Interviewer: The target is a BrnT family toxin from Acidobacteriota: MKFEWDATNVSHIARHKVTPDEAEQALRNDPFDLCYEMVGGEERWTSIGHADNLRVLLLVWTLRGEEVVRVVTARGASKTAGRVYLREKGFGL

The starting minibinder is: METEMERRERIFEMMFSAIVKEIAEIGDEASKKFLEQLEKIKKEIEKIEDDEERMRKKVKLLSFVAYVLESGYDLSKIDEEEIEEFINQ

Folding the sequences together gives this model.
């Protein structure tokens, strides 16, 4: 899985204190896919996943080509929604 | 065996319930009215027969609530029409 980062999407997720590394980790750590939509001819998926330090993120992403992921936006899940996610992943909280 | 859509619905319900509890802990009249509006809209979304459209709107509802809580927006200023406009984008 490869990622497309530029100043635009890096700055978008930085507003929610999310780094590219955290977003990549969340999408690599077997996230839960929540929904799919078509926006202006672009496919978008929404997922919830965790960074390696167990920070839980809500992410919107798209595909640029066959193997390149572009994160459109990402933000931290609420404290209680994050606990629900971690319990479902088997982290015993 | 649970299907992928059943899993998405279950995860939404668990997250929505957790957020409702978080808002209920505020305990004021504005938060109570906001919760009533959320539940009403959630029930309307549940009537949608198309699974993908239903889940898309449920995710937008969660996103709206997360935005409101993160920004510290005044809950007394939010009405049902604003919520519906957000989820129907």
């Amino acid at each position: 899985m490869k990622f497309e980062w530029d100043a635009t999407n890096v700055s978008h997720i930085a507003r929610h204190k999310v780094t590219p590394d955290e977003a990549e980790q969340a999408l690599r750590n077997d996230p839960f896919d929540l929904c799919y939509e078509m926006v202006g001819g672009e496919e978008r998926w929404t997922s919830i996943g965790h960074a390696d330090n167990l920070r839980v993120l809500l992410l919107v992403w798209t595909l640029r080509g066959e193997e390149v992921v572009r994160v459109v936006t990402a933000r931290g899940a609420s404290k209680t929604a994050g606990r629900v996610y971690l319990r479902e992943k088997g982290f015993g909280l | 065996m649970e299907t992928e859509m059943e899993r998405r619905e279950r995860i939404f319900e668990m997250m929505f319930s957790a957020i409702v509890k978080e808002i209920a802990e505020i305990g004021d009249e504005a938060s109570k009215k906001f919760l009533e509006q959320l539940e009403k809209i959630k029930k309307e979304i549940e009537k949608i027969e198309d699974d993908e459209e239903r889940m898309r709107k449920k995710v937008k509802l969660l996103s709206f609530v997360a935005y409101v809580l993160e920004s510290g927006y005044d809950l007394s200023k939010i009405d049902e029409e604003e919520i519906e406009e957000f989820i129907n984008q």

Designer: Every structure and outcome here is computed, with each edit's effect inferred from prediction rather than measured.

Interviewer: What happens with R56H and K60Y?

Designer: Predicted affinity falls. In the binder's third helix, R56 lies against target E37 and K60 forms a salt bridge with it. The variant has no reliable pose, but losing positive charge beside that acid is a plausible cause.

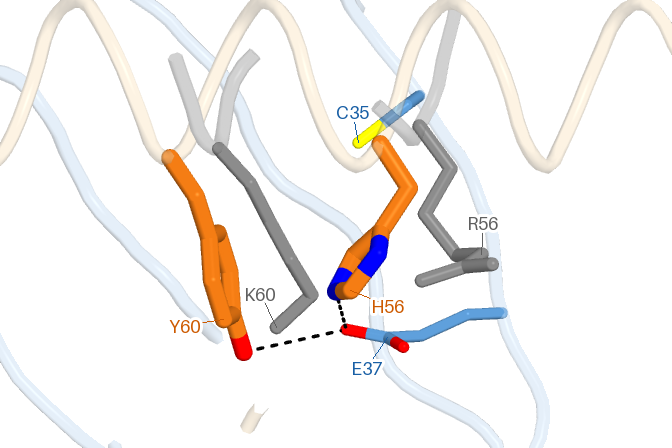
R56H and K60Y near target C35 and E37, with old side chains gray, new ones orange and target residues blue. Here and below, any dashes link polar atoms that lie close in one sampled model; the description keeps to bonds found in a majority of the models.

Interviewer: And I19V, E22D and S71D on the starting sequence?

Designer: Predicted binding is much stronger, making this the parent sequence. In the first helix, E22 hydrogen-bonds to target T80; the shorter D22 keeps that bond and adds target S78 and the T80 backbone. Position 19 still only grazes the target, and 71 makes no lasting contact. Aspartate's fit may explain the gain, though the edits come together.

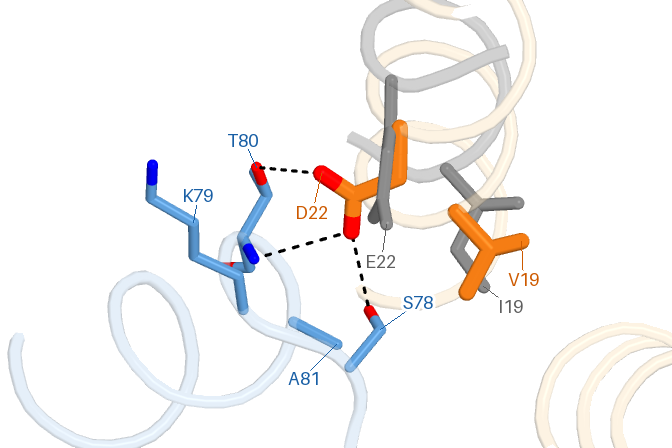
E22D and I19V beside target S78, K79, T80 and A81.

Interviewer: What about A18G with Q37L?

Designer: Predicted affinity rises, and both edits join the parent sequence. Glycine gives up most of alanine's packing on target T80 and A81, while binder K21 gains contact with T80 and D22 bonds to the target's K79 backbone. Removing the methyl may let the helix settle closer. Position 37, in the second helix, has no stable target contact either way.

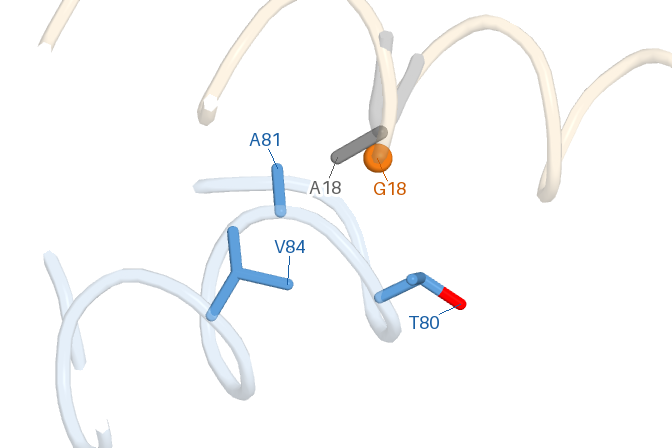
A18G facing target T80, A81 and V84.

Interviewer: How do E4K and D22Q fare?

Designer: Predicted affinity falls sharply. K4 gains a salt bridge with target D33, but Q22 reduces aspartate's network across target S78, K79 and T80 to hydrogen bonding with T80. The new charge pair apparently cannot compensate.

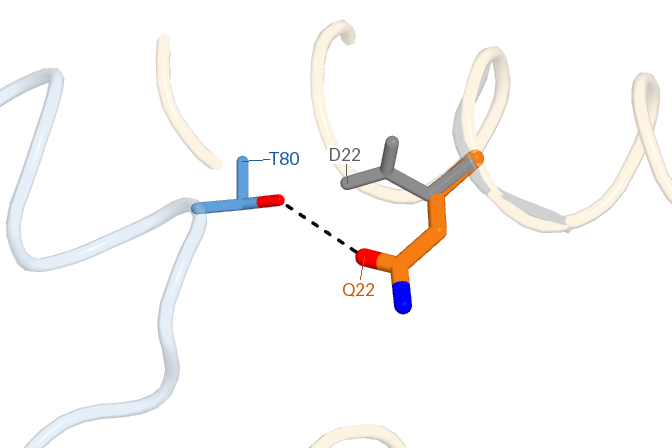
D22Q near target T80, with the earlier binder laid onto the new pose.

Interviewer: Suppose the edits are R8I, D22E and K60N.

Designer: Binding is predicted to be far weaker, with no dependable pose. They alter binder R8's contact with target D33 and L34, lengthen D22 and remove K60's charge, so the blame cannot be assigned.

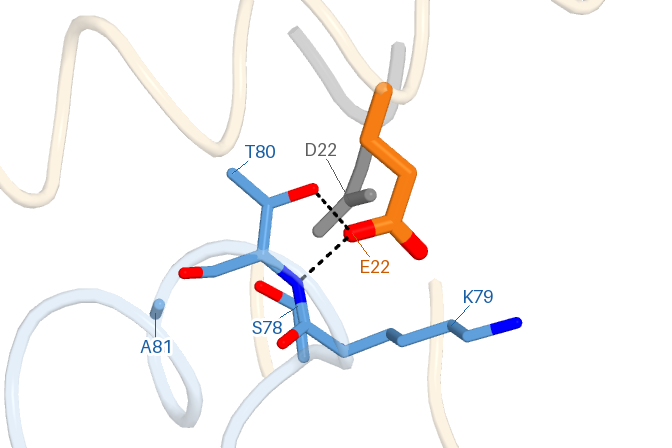
D22E beside target S78, K79, T80 and A81.

Interviewer: What do R56K, K60E and E70A do?

Designer: Predicted affinity drops steeply. K56 pairs with target E37, but E60 puts a negative charge beside that same acid. A70 also loses glutamate's hydrogen bond to target H16 and salt bridge with R75. Repulsion and lost contacts could both contribute.

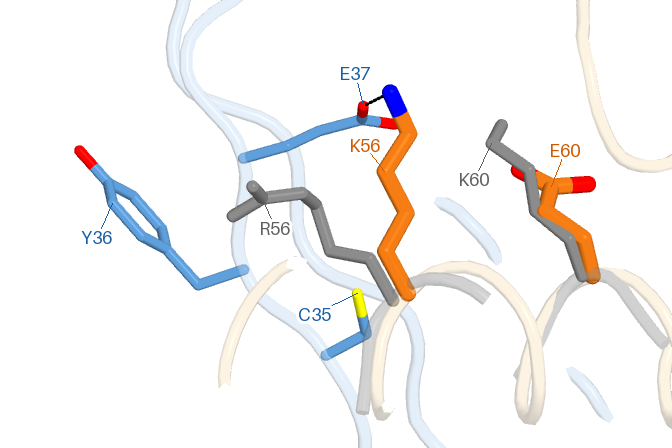
R56K and K60E near target C35, Y36 and E37.

Interviewer: And I11L with E70M?

Designer: Much weaker binding is predicted. Binder I11 nestles against target F32, L34 and E88, where leucine's different branching might fit poorly, and methionine lacks E70's polar group. Without a trustworthy pose, these remain guesses.

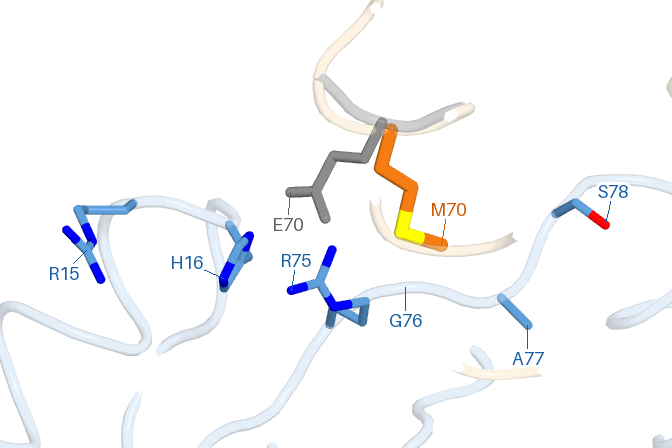
E70M near target H16, R75 and G76, with the variant laid onto the earlier pose.

Interviewer: How about R7A, R56W and L62V?

Designer: Predicted affinity falls a long way, and the pose is uncertain. Alanine removes the long chain resting on target F32, while tryptophan brings uncharged bulk where R56 meets target C35 and E37. Binder L62 has no persistent target contact to lose.

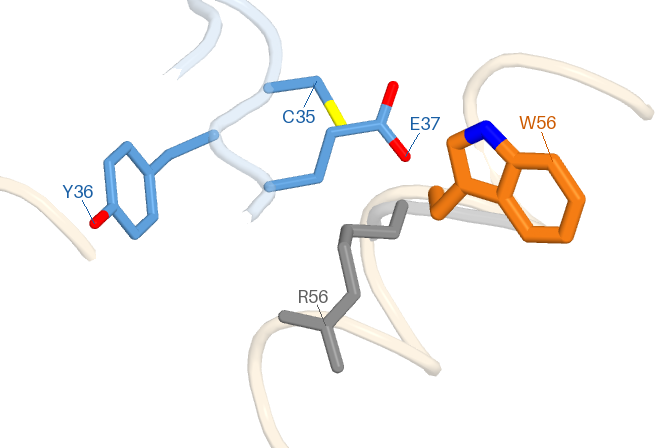
R56W beside target C35, Y36 and E37.

Interviewer: What comes of E4Q, R10N and E70Y?

Designer: Predicted binding weakens greatly, leaving no convincing pose. Binder E4 only brushes target D33, but R10 and E70 form salt bridges with target E88 and R75, respectively, which neutral replacements cannot keep.

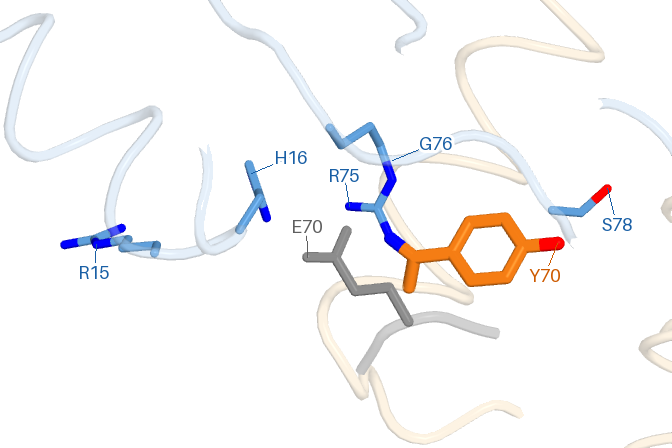
E70Y near target H16, R75 and G76.

Interviewer: And G18H with M55I?

Designer: The predicted loss of affinity is large. No pose is reliable, but histidine could crowd the close approach to target T80 and A81. Binder M55 only skims target L34 and C35, so its role is unclear.

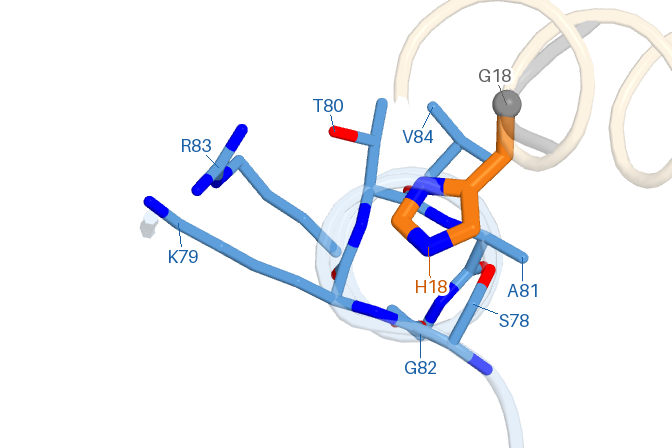
G18H facing target T80, A81 and V84, with the variant laid onto the earlier pose.

Interviewer: What does R10K do alone?

Designer: Predicted affinity falls. Lysine keeps the charge but hardly reaches target E88, so the salt bridge goes, along with binder I11's packing on E88. Arginine's longer reach and broad guanidinium group seem to matter.

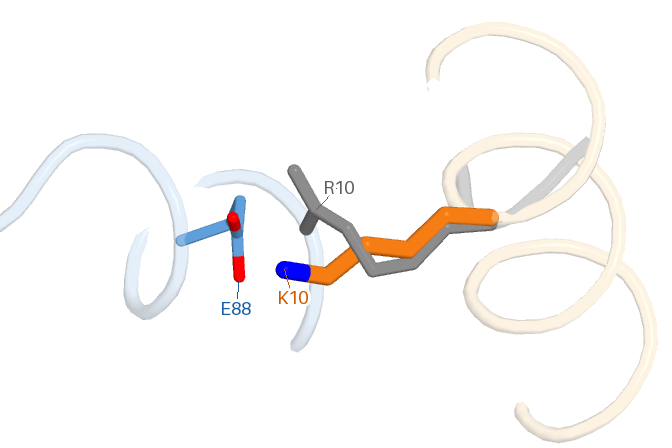
R10K beside target E88.

Interviewer: What about R7K, S63M and E70Q?

Designer: Predicted binding is stronger, and this design becomes the parent sequence. K7 still rests on target F32, and M63 packs against target L58, which serine scarcely touches. Q70 trades target H16 and R75 for a backbone hydrogen bond with G76. The credit cannot be divided, but a charge at 70 is evidently dispensable.

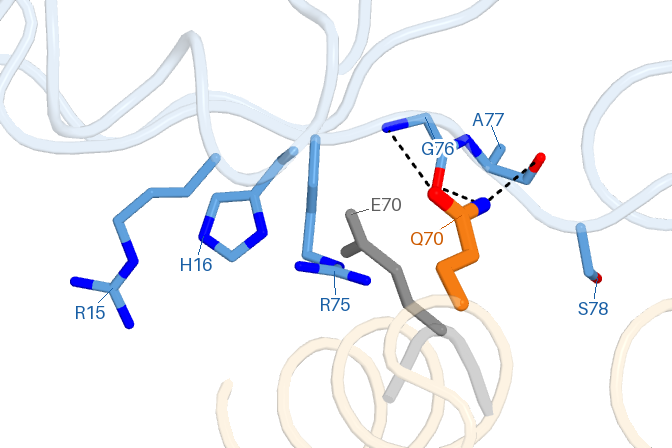
E70Q near target H16, R75 and G76.

Interviewer: How does a design with D22M, R56Q and A66K fare?

Designer: Predicted affinity plunges, and no pose is dependable. Methionine cannot reproduce D22's hydrogen bonds, glutamine removes a positive charge near target E37, and lysine adds one where A66 touches target R75. Any of these could hurt.

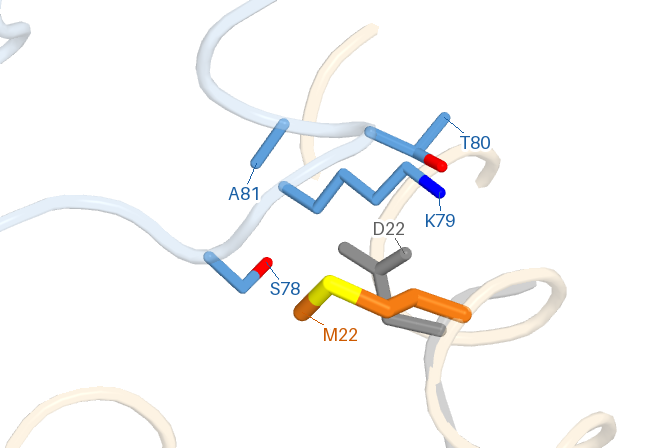
D22M near target S78, K79 and T80, with the variant laid onto the earlier pose.

Interviewer: And M14S, D22E and R56T?

Designer: Binding is far weaker in the prediction. S14 keeps methionine's contact with target V84 but loses E88, and E22 merely grazes target T80. T56 gains a bond to the target's Y36 backbone, yet the first helix loses packing on target L34 and I48. Again, extra length at 22 seems to spoil its hydrogen bonding.

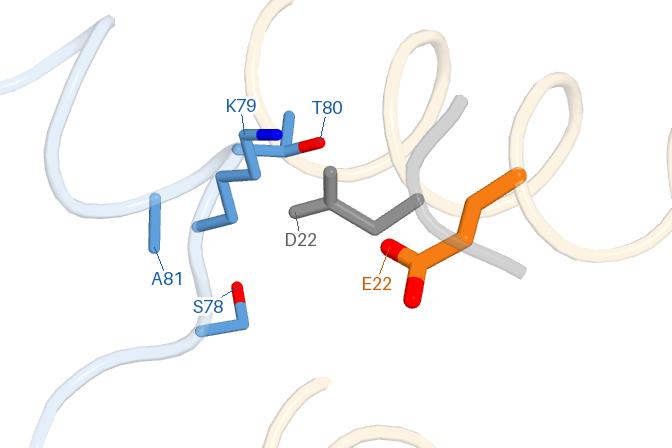
D22E near target S78, K79, T80 and A81.

Interviewer: What follows from K60Y and L69E?

Designer: Predicted affinity is much lower. Y60 replaces the salt bridge to target E37 with a hydrogen bond and packing, and E69 bonds to the target's K79 backbone. Meanwhile binder I11 and M15 lose target L34 and I48, respectively, so the new bonds may come at the expense of hydrophobic packing.

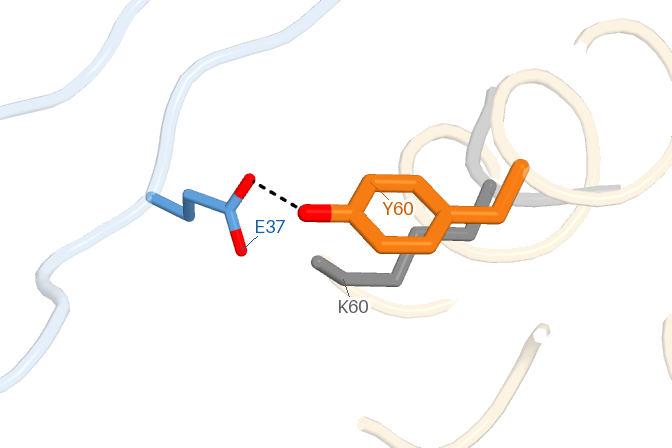
K60Y beside target E37.

Interviewer: And A66N by itself?

Designer: Predicted affinity rises, so N66 enters the parent sequence. Alanine packs on target R75, whereas asparagine lies against target L58 and A77 and hydrogen-bonds to the backbone of G76 and S78. A short amide can both donate and accept hydrogen bonds, which probably suits this stretch of backbone.

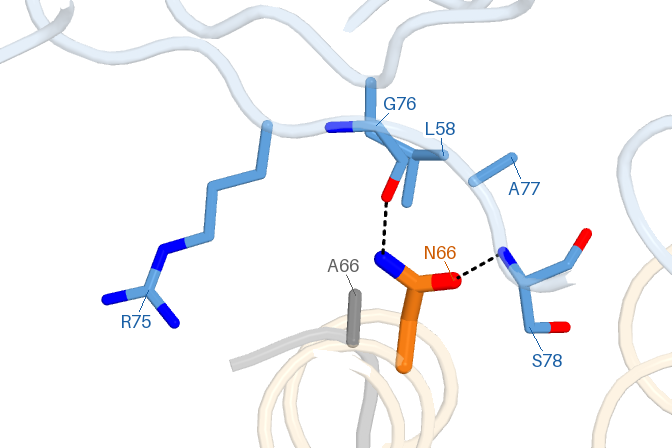
A66N among target L58, R75, G76, A77 and S78.

Interviewer: What about R8I, M14I and Q70W?

Designer: Predicted binding is substantially weaker. I8 retains little of arginine's contact with target L34, and I14 keeps target V84 but exchanges E88 for A81. W70 loses the bond to target G76 and finds no steady partner. These losses may add up.

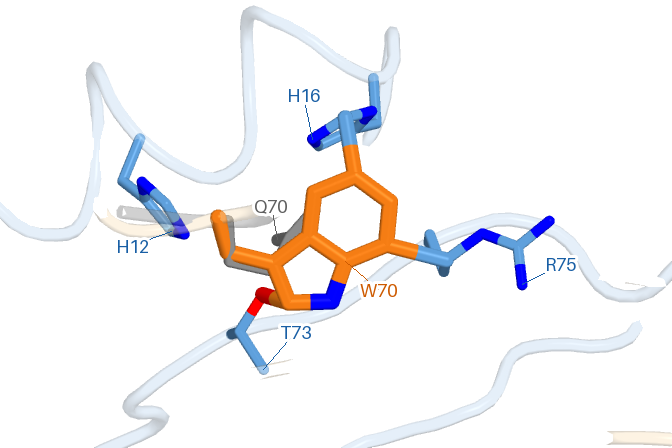
Q70W near target H12, H16, T73 and R75, with the earlier binder laid onto the new pose.

Interviewer: And M14E alone?

Designer: Predicted affinity falls heavily. Glutamate keeps target V84 and gains a salt bridge with R87, but loses methionine's packing on E88, while binder R8 and I11 lose target L34. Like serine and isoleucine, it fails to span V84 and E88, suggesting that a long, flexible, nonpolar chain fits best.

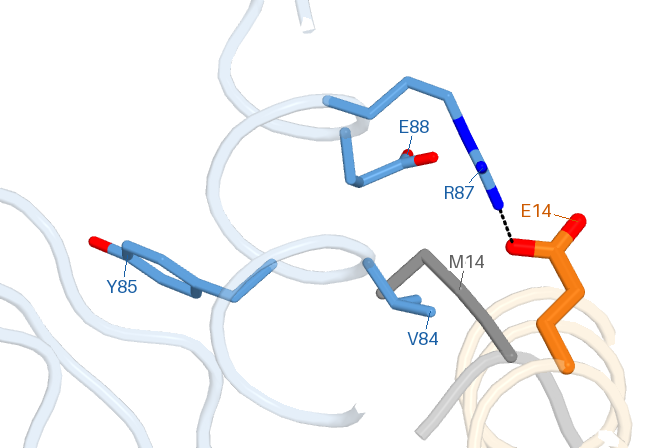
M14E near target V84, Y85, R87 and E88.

Interviewer: Which design is best overall?

Designer: The one carrying R7K, A18G, I19V, E22D, Q37L, S63M, A66N, E70Q and S71D. Its modelled interface is confident, and its predicted binding is much stronger than at the start: METEMEKRERIFEMMFSGVVKDIAEIGDEASKKFLELLEKIKKEIEKIEDDEERMRKKVKLLMFVNYVLQDGYDLSKIDEEEIEEFINQ

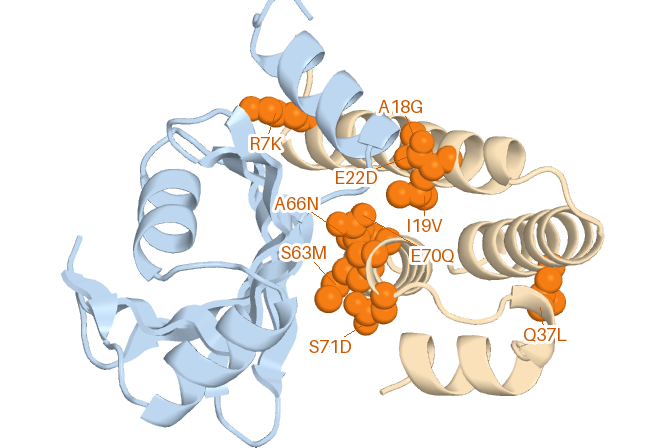
The final complex, with the target pale blue, the binder pale orange and side chains that differ from the start as orange spheres.

Interviewer: What does this target want from a binder?

Designer: The predictions favor nonpolar packing from binder I11, M15 and V59 against the target's strands, around F32, L34, T46 and I48, with M14 lying on the target's helix at V84 and E88. They favor short polar side chains along target G76 to T80, notably binder D22 and N66, joined by Q70, and a tiny residue at 18. Complementary charges complete the interface: binder R10 with target E88, K60 with E37, and D71 with R75.

They argue against lysine at 10 and glutamate at 14. Less certainly, since those edits come in combinations, they disfavor bulk at 18, longer chains at 22, aromatics at 56 or 70, and losing the positive charge at 60. A new salt bridge seems a poor trade when it costs existing packing or hydrogen bonds.